Client: The target is a bacterial ubiquinone biosynthesis O-methyltransferase.

Target sequence: MASEMNTKDASPRPTSIDPGEIEKFRAMAAEWWDPNGKFRPLHKFNPTRLAFIRDEIISHFGLETASRHPLQGLRVLDIGCGGGLVSEPMARMGASMTSVDAGEANIKTAMTHAEENGIKIDYRVGAVEGLIEAGEAPFDVVLNLEVVEHVANPEQFLKDTASLVRPGGLMILATINRTPKAFALAVVAAEYVLGWLPRGTHEFDKFVRPREMERALASGGMDVAHWQGVTYNPLADKWSLTQDVAVNYLCVATRPG

Starting minibinder: MSDRRFNFGGVDMSRRQFVFVLVQIILRVFERNDDDDDEEEEERLIRRIARLLRAFRRGIITFEEFMRLVGIDQSDFDEILRLLQ

Predicted structure:
């Protein structure tokens, strides 16, 4: 069982799957990749999120929109990749993916699914600090999606991840704002989607305001290019882009050349 | 098996409808208590609502008591229900 948030021991490393455990990780992959199962909220959000990510990368680097593999030639880091729901589509679009997660079981699950689907991704167990300590070459794009609200020190985390963006590169972040609307959606969704109540307000205290995000990114040498709100309509069961950053939001940041 | 229907005041609601209604209730509370972008007061209200919602979930208070304690009367609730139509 991998230790959550143990950043001091988190050197990202390749791992392998014990043949005697292959069926275990196949079952976990089936759970992760079931669009109607436990991870349904991510599956519902993913098309909106991926389209935004793709379009921002294409625009930033001046890439061809008609290409079947528009991200070919780009090195992309997926921080907190989980079961690979973002990493696999990014790889299908041509990106050279490095994907890290502190959970060894998550990584083995993601590796199993990717292998069964013929998708090559450099999956590593660990945290972003270990990439930095290992001297990992900076990436063209860093995806920082739904992670910052879970880390112990958001400011330091944002500065660390900024250091992994090459000059002229791009970071795309997604998180949840600290507002009444975000509270209402997050608390009620957790209650009625996951079947449990939040344990208190400490989870809300970890939600990140855009101004806090911008200050931390600036301290890491990143300029925020723009903000994009994301909203969920429970009646339509649909995620969509919006001008309102009060709830879920995406942030596009660049490192000067 | 999770509960699929919520019956309140003769109105039968799916889980998604109830989630929508609950979000609208909370948002209306914040609209009425908005005080010149005072973030500390906003956070205090958030914590109060979280406690009341938890009490409702645990069965300590009813949904009607929850609404009353957050300041949502029947007229407010009727307006919110019309948004489902």
């Amino acid at each position: 069982m991998a230790s959550e948030m143990n950043t001091k021991d988190a050197s990202p490393r390749p791992t392998s799957i014990d043949p005697g455990e292959i069926e275990k990780f196949r079952a976990m992959a089936a759970e992760w990749w079931d669009p109607n199962g436990k991870f349904r909220p991510l599956h519902k959000f993913n098309p909106t999120r991926l389209a935004f990510i793709r379009d921002e990368i294409i625009s930033h680097f001046g890439l061809e929109t008609a290409s079947r593999h528009p991200l070919q030639g780009l090195r992309v880091l997926d921080i907190g990749c989980g079961g690979g729901l973002v990493s696999e589509p990014m790889a299908r679009m041509g990106a050279s993916m490095t994907s890290v997660d502190a959970g060894e079981a998550n990584i083995k699950t993601a590796m199993t699914h990717a292998e069964e689907n013929g998708i090559k991704i450099d999956y590593r167990v660990g945290a972003v600090e270990g990439l930095i300590e290992a001297g990992e070459a900076p990436f063209d794009v860093v995806l920082n999606l739904e992670v910052v609200e879970h880390v112990a020190n958001p400011e330091q985390f944002l500065k660390d991840t900024a250091s992994l963006v090459r000059p002229g590169g791009l970071m795309i972040l997604a998180t949840i704002n600290r507002t009444p609307k975000a509270f209402a959606l997050a608390v009620v969704a957790a209650e009625y989607v996951l079947g449990w109540l939040p344990r208190g307000t400490h989870e809300f205290d970890k939600f990140v305001r855009p101004r806090e995000m911008e200050r931390a990114l600036a301290s890491g040498g990143m300029d925020v290019a723009h903000w994009q709100g994301v909203t969920y309509n429970p009646l339509a069961d649909k995620w969509s882009l919006t001008q309102d950053v009060a709830v879920n939001y995406l942030c596009v940041a660049t490192r000067p050349g | 098996m999770s509960d699929r229907r919520f019956n309140f005041g003769g109105v039968d609601m799916s889980r998604r409808q109830f989630v929508f209604v609950l979000v609208q209730i909370i948002l209306r509370v914040f609209e009425r208590n908005d005080d010149d972008d005072d973030e500390e007061e906003e956070e205090r209200l958030i914590r109060r609502i979280a406690r009341l919602l938890r009490a409702f979930r645990r069965g300590i208070i009813t949904f009607e008591e929850f609404m009353r304690l957050v300041g949502i009367d029947q007229s407010d609730f009727d307006e919110i229900l019309r948004l489902l139509q």

All structures and binding changes here are computed predictions, not observations.

What would you expect from L22H, given that the binder's Leu22 touches the target's Val188 and Tyr192?

Consultant: Expect roughly unchanged binding, so the starting design remains the incumbent. Histidine keeps only the Val188 contact, suggesting that the Tyr192 contact matters little here.

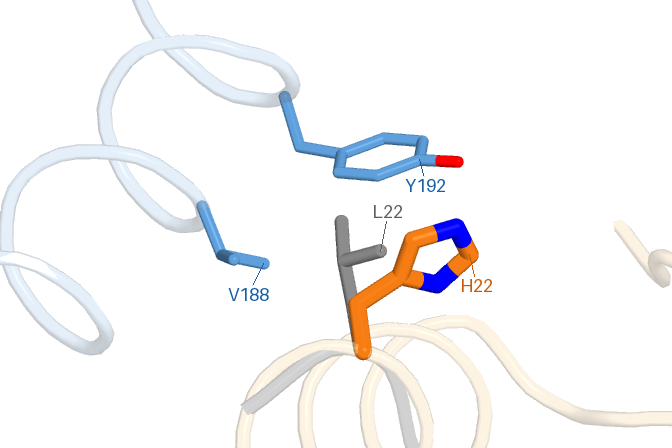
L22H beside target Val188 and Tyr192, with the old side chain gray, the new one orange and target residues blue. The close-ups each come from a single predicted structure, whose polar contacts are dashed; the text goes by what most predictions agree on, which may be fewer bonds.

Client: Binder Glu43 forms salt bridges with target Arg178 and Arg209. Does E43R make a stronger partner?

Consultant: No, an equivalent one is predicted, and Glu43 stays. Arginine faces a like charge in Arg178 but takes over binder Arg47's bridge to target Asp205, perhaps offsetting some losses.

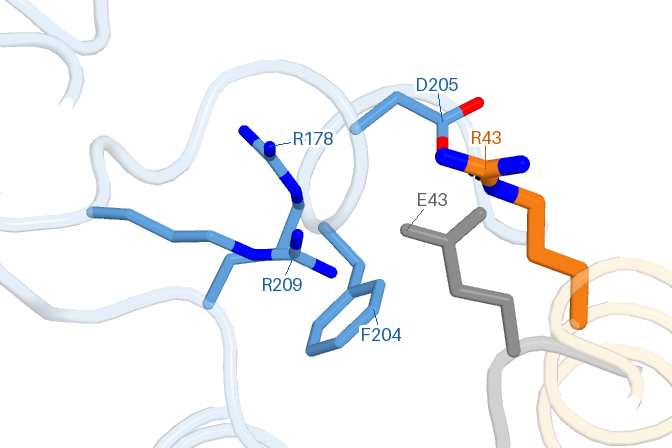
E43R with target Arg178, Asp205 and Arg209.

Client: Binder Ile46 rests against target Pro180, Phe183 and Phe204. How does I46V change binding?

Consultant: It boosts predicted binding, and this candidate becomes the incumbent. Valine keeps both phenylalanines and gives up Pro180. A smaller side chain may fit more comfortably, though the contacts alone don't explain the gain.

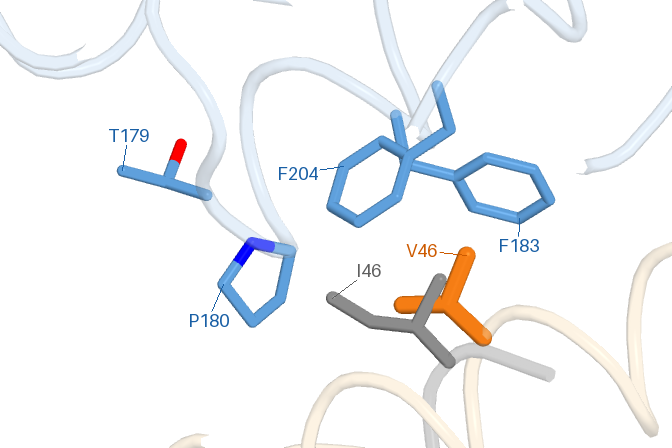
I46V with target Pro180, Phe183 and Phe204.

Client: Binder Ala50 touches target Phe183. Does A50H loosen the hold?

Consultant: Yes, the modelled hold is reduced, so the mutation is dropped. Histidine keeps Phe183, reaches target Gly200 and hydrogen-bonds to target Glu191. Accommodating a bulky polar ring in this pose may cost more than those contacts return.

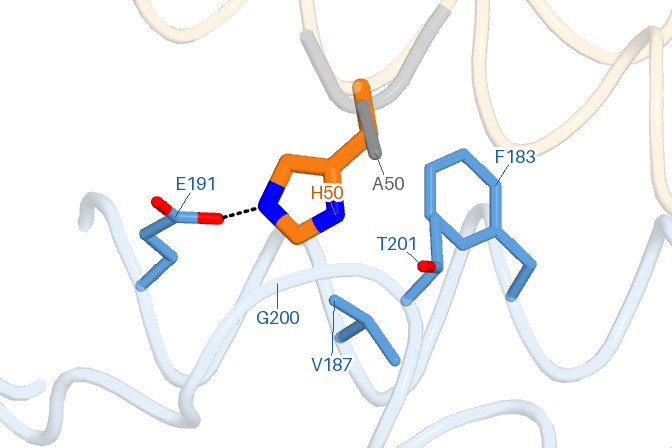
A50H with target Phe183, Glu191 and Gly200.

Client: In the incumbent, Arg15 touches target Val193, while Arg57 pairs with target Glu191 and lies against Tyr192. Does R15P+R57F strengthen binding?

Consultant: No, computed binding stays roughly where it was, and neither is kept. The binder shifts, with Phe57 meeting target Tyr192 and Val193, and Pro15 only grazing Val193 and Leu194. New nonpolar packing may balance the lost salt bridge.

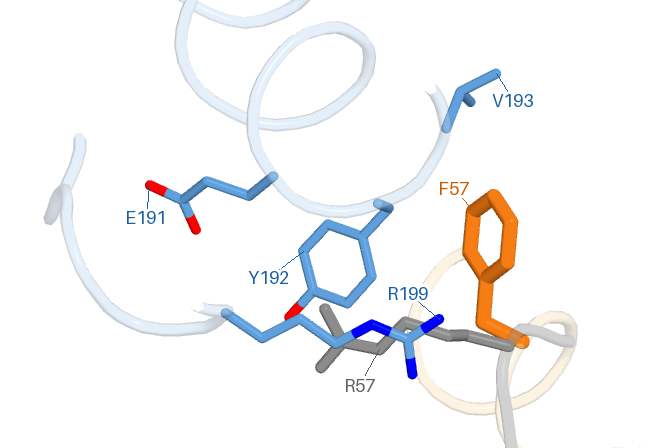
R57F with target Glu191, Tyr192, Val193 and Arg199.

Client: What would you expect from V19A+R57F? Binder Val19 touches target Val193 and Pro234, and Arg57 still has Glu191 and Tyr192 as partners.

Consultant: Expect stronger binding, probably, and both mutations carry forward. The pose shifts, setting Ala19 against target Ala189, Val193 and Leu194, and Phe57 against target Tyr192, Val193 and Arg199. Binder Arg15 gains a hydrogen bond to Val193's backbone. Alanine may let the first helix settle closer, but neither mutation can take the credit alone.

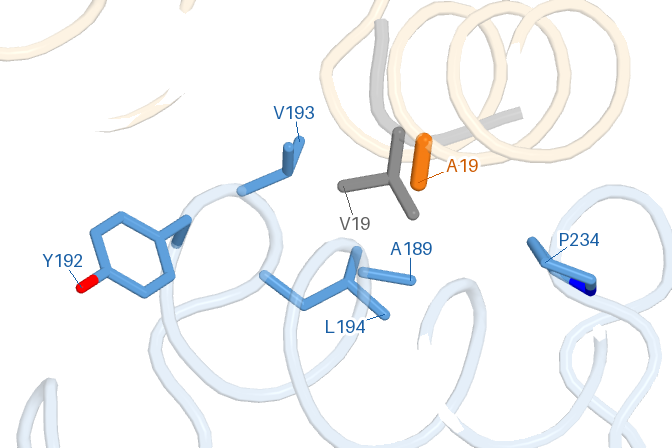
V19A with target Ala189, Val193, Leu194 and Pro234.

Client: Leu53, in the binder's second helix, contacts target Phe183 and Val188. Does L53I give the target a stronger partner?

Consultant: Yes, a far stronger one by prediction, making it the incumbent. Isoleucine keeps Val188 and trades Phe183 for target Tyr192. Its branch sits nearer the backbone, a shape that presumably suits this hydrophobic patch.

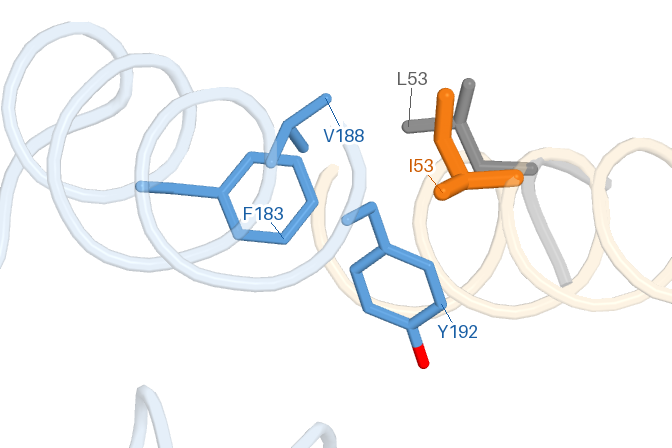
L53I with target Phe183, Val188 and Tyr192.

Client: Binder Arg16 touches target Pro234 and Asp237, hydrogen-bonding to the proline's backbone. How does R16Y change binding?

Consultant: It leaves predicted binding as is, so Arg16 stays. Tyrosine turns to target Leu194 and Trp196, while binder Phe20 and Leu84 lose target Leu235. One set of contacts seems to substitute for another.

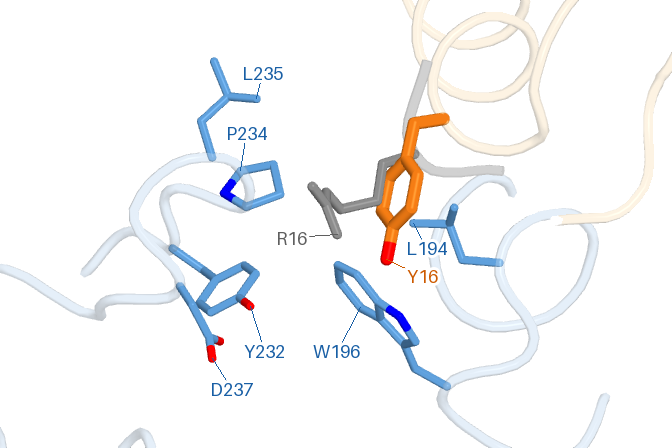
R16Y with target Leu194, Trp196, Pro234 and Asp237.

Client: Binder Glu43 bridges target Arg178 and Arg209 near the like-charged Asp205, and binder Phe57 meets target Tyr192, Val193 and Arg199. Does E43W+F57L reduce the hold?

Consultant: Yes, the predicted hold is greatly reduced, and the incumbent stands. This candidate cannot be placed reliably on the target, so its contacts are unknown. Lost charge pairing, tryptophan's bulk or the missing ring at 57 could each contribute.

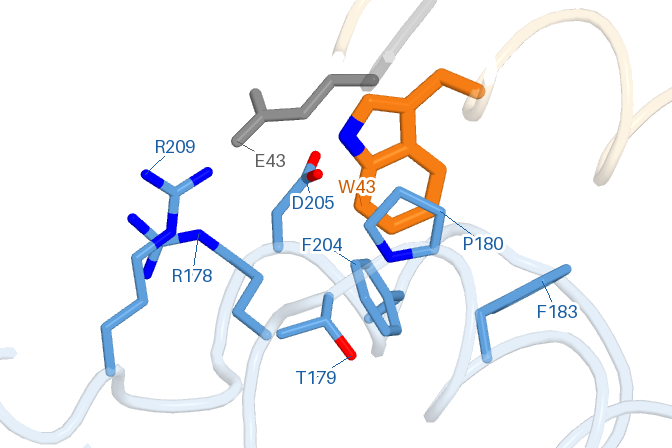
E43W with target Arg178, Asp205 and Arg209.

Client: Binder Val23 sits against target Ala184 and Leu185. Does V23S strengthen binding?

Consultant: No, computed binding gets far weaker, so valine stays. Serine retains Ala184 but loses Leu185. A small polar group probably underfills this nonpolar spot and pays a price for leaving water.

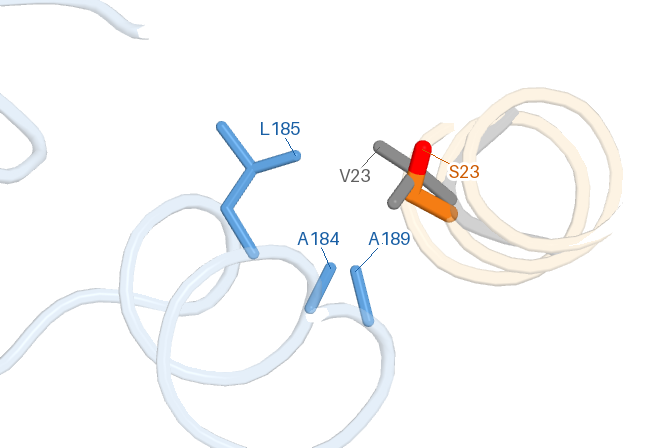
V23S with target Ala184, Leu185 and Ala189.

Client: Binder Arg15 lies along target Val193 and Leu194, hydrogen-bonding to the valine's backbone. What would you expect from R15Y?

Consultant: Expect weaker binding, likely, and no change of incumbent. Tyrosine touches only Leu194, so losing Val193 and its hydrogen bond is a plausible cause.

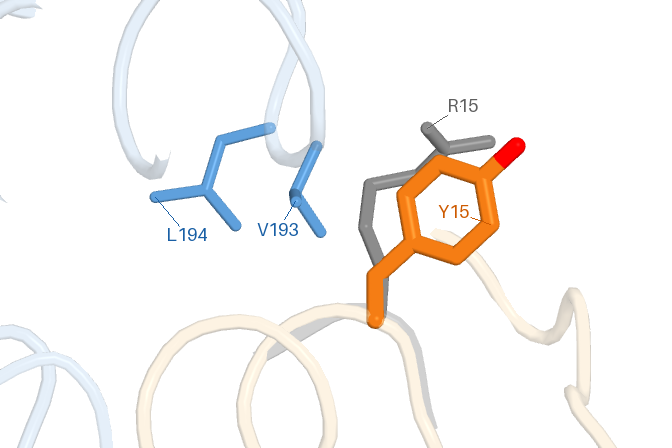
R15Y with target Val193 and Leu194.

Client: Binder Ala50 still touches target Phe183. Does A50H make a stronger partner of the present incumbent?

Consultant: Yes, a stronger one is predicted, and it is kept. Histidine retains Phe183 and now both touches and hydrogen-bonds to target Tyr192. The same mutation hurts before V19A+R57F and L53I, so the shifted pose and new neighbours probably offer the ring a better setting.

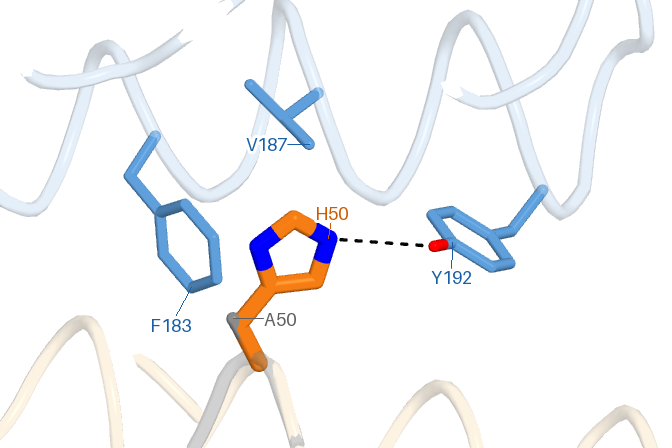
A50H with target Phe183, Val187 and Tyr192.

Client: Binder Ile53 contacts target Val188 and Tyr192. Briefly, what does I53Y do to binding?

Consultant: It sharply erodes modelled binding, so isoleucine stays. Tyrosine keeps both contacts and adds target Phe183, but binder His50 loses its packing against Tyr192. The large ring may crowd its neighbour.

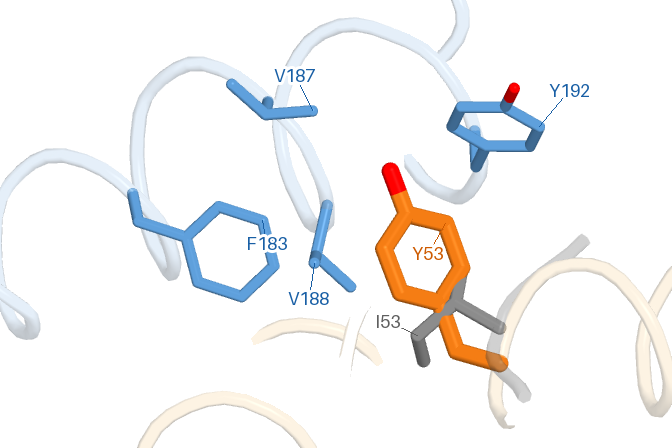
I53Y with target Phe183, Val188 and Tyr192.

Client: Binder Arg15 still engages target Val193 and Leu194, and binder Phe20 touches target Leu235. Does R15Y+F20L weaken the hold?

Consultant: Yes, the computed hold is reduced, and both are discarded. Tyr15 again lacks the backbone hydrogen bond. Leu20 keeps Leu235, though binder Leu84 loses it. R15Y's result on its own suggests it could account for the decline, leaving the effect of F20L unclear.

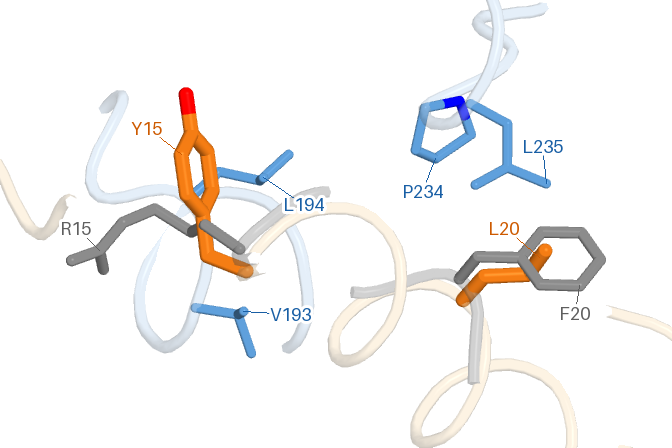
R15Y+F20L with target Val193, Leu194 and Leu235.

Client: Binder Ile49 leans on target Phe183. Does I49M strengthen binding?

Consultant: No, predicted binding stays about level, and Ile49 remains. Methionine meets the same ring, so either hydrophobic side chain appears to serve.

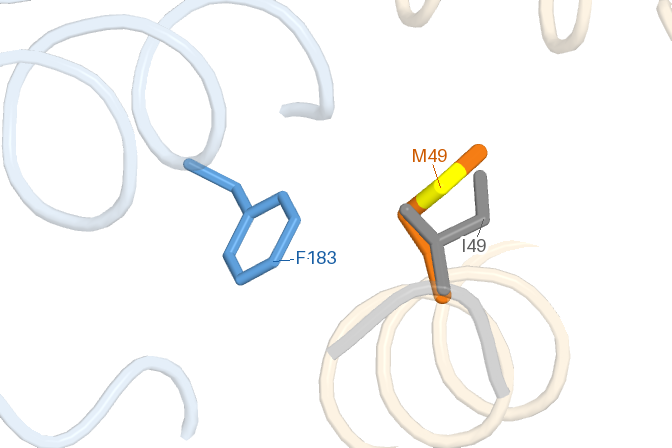
I49M with target Phe183.

Client: Which candidate is best overall?

Consultant: The incumbent carrying V19A+I46V+A50H+L53I+R57F. It is predicted to bind far better than the starting design, with a confidently modelled interface.

Its sequence: MSDRRFNFGGVDMSRRQFAFVLVQIILRVFERNDDDDDEEEEERLVRRIHRLIRAFFRGIITFEEFMRLVGIDQSDFDEILRLLQ

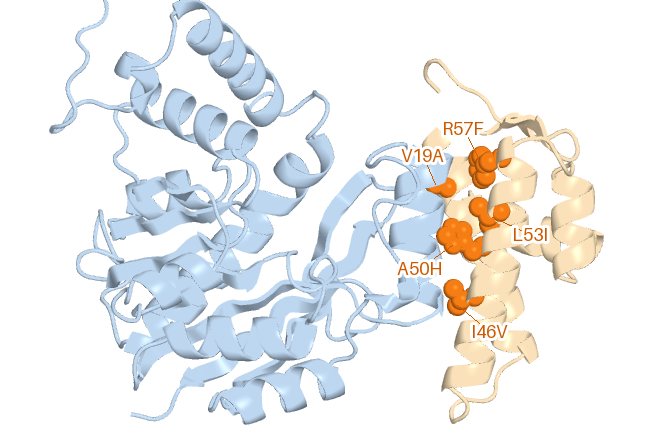
The final complex, with the target pale blue, the binder pale orange and side chains that differ from the start as orange spheres.

Client: What does this target want from a binder?

Consultant: The predictions favor two helices fitted closely against the target's largely hydrophobic stretch from Pro180 to Leu194. On the binder's first helix, that means nonpolar valine at 23 and an arginine at 15 that reaches the backbone of target Val193. On the second, it means compact, branched Val46 against target Phe183 and Phe204, and Ile53 against target Val188 and Tyr192. Small Ala19 and aromatic Phe57 are favored as a pair, and His50 in the setting where it can hydrogen-bond to Tyr192.

Beside that patch, binder Glu39, Glu43 and Arg47 pair with target charges, although reversing the charge at 43 makes little computed difference in the starting design. Binder positions 16, 22 and 49 also tolerate the replacements tried.

The predictions argue against serine at 23, tyrosine at 15 or 53, and the combination E43W+F57L. They favor a side chain that fits the current pose over one that simply touches more of the target.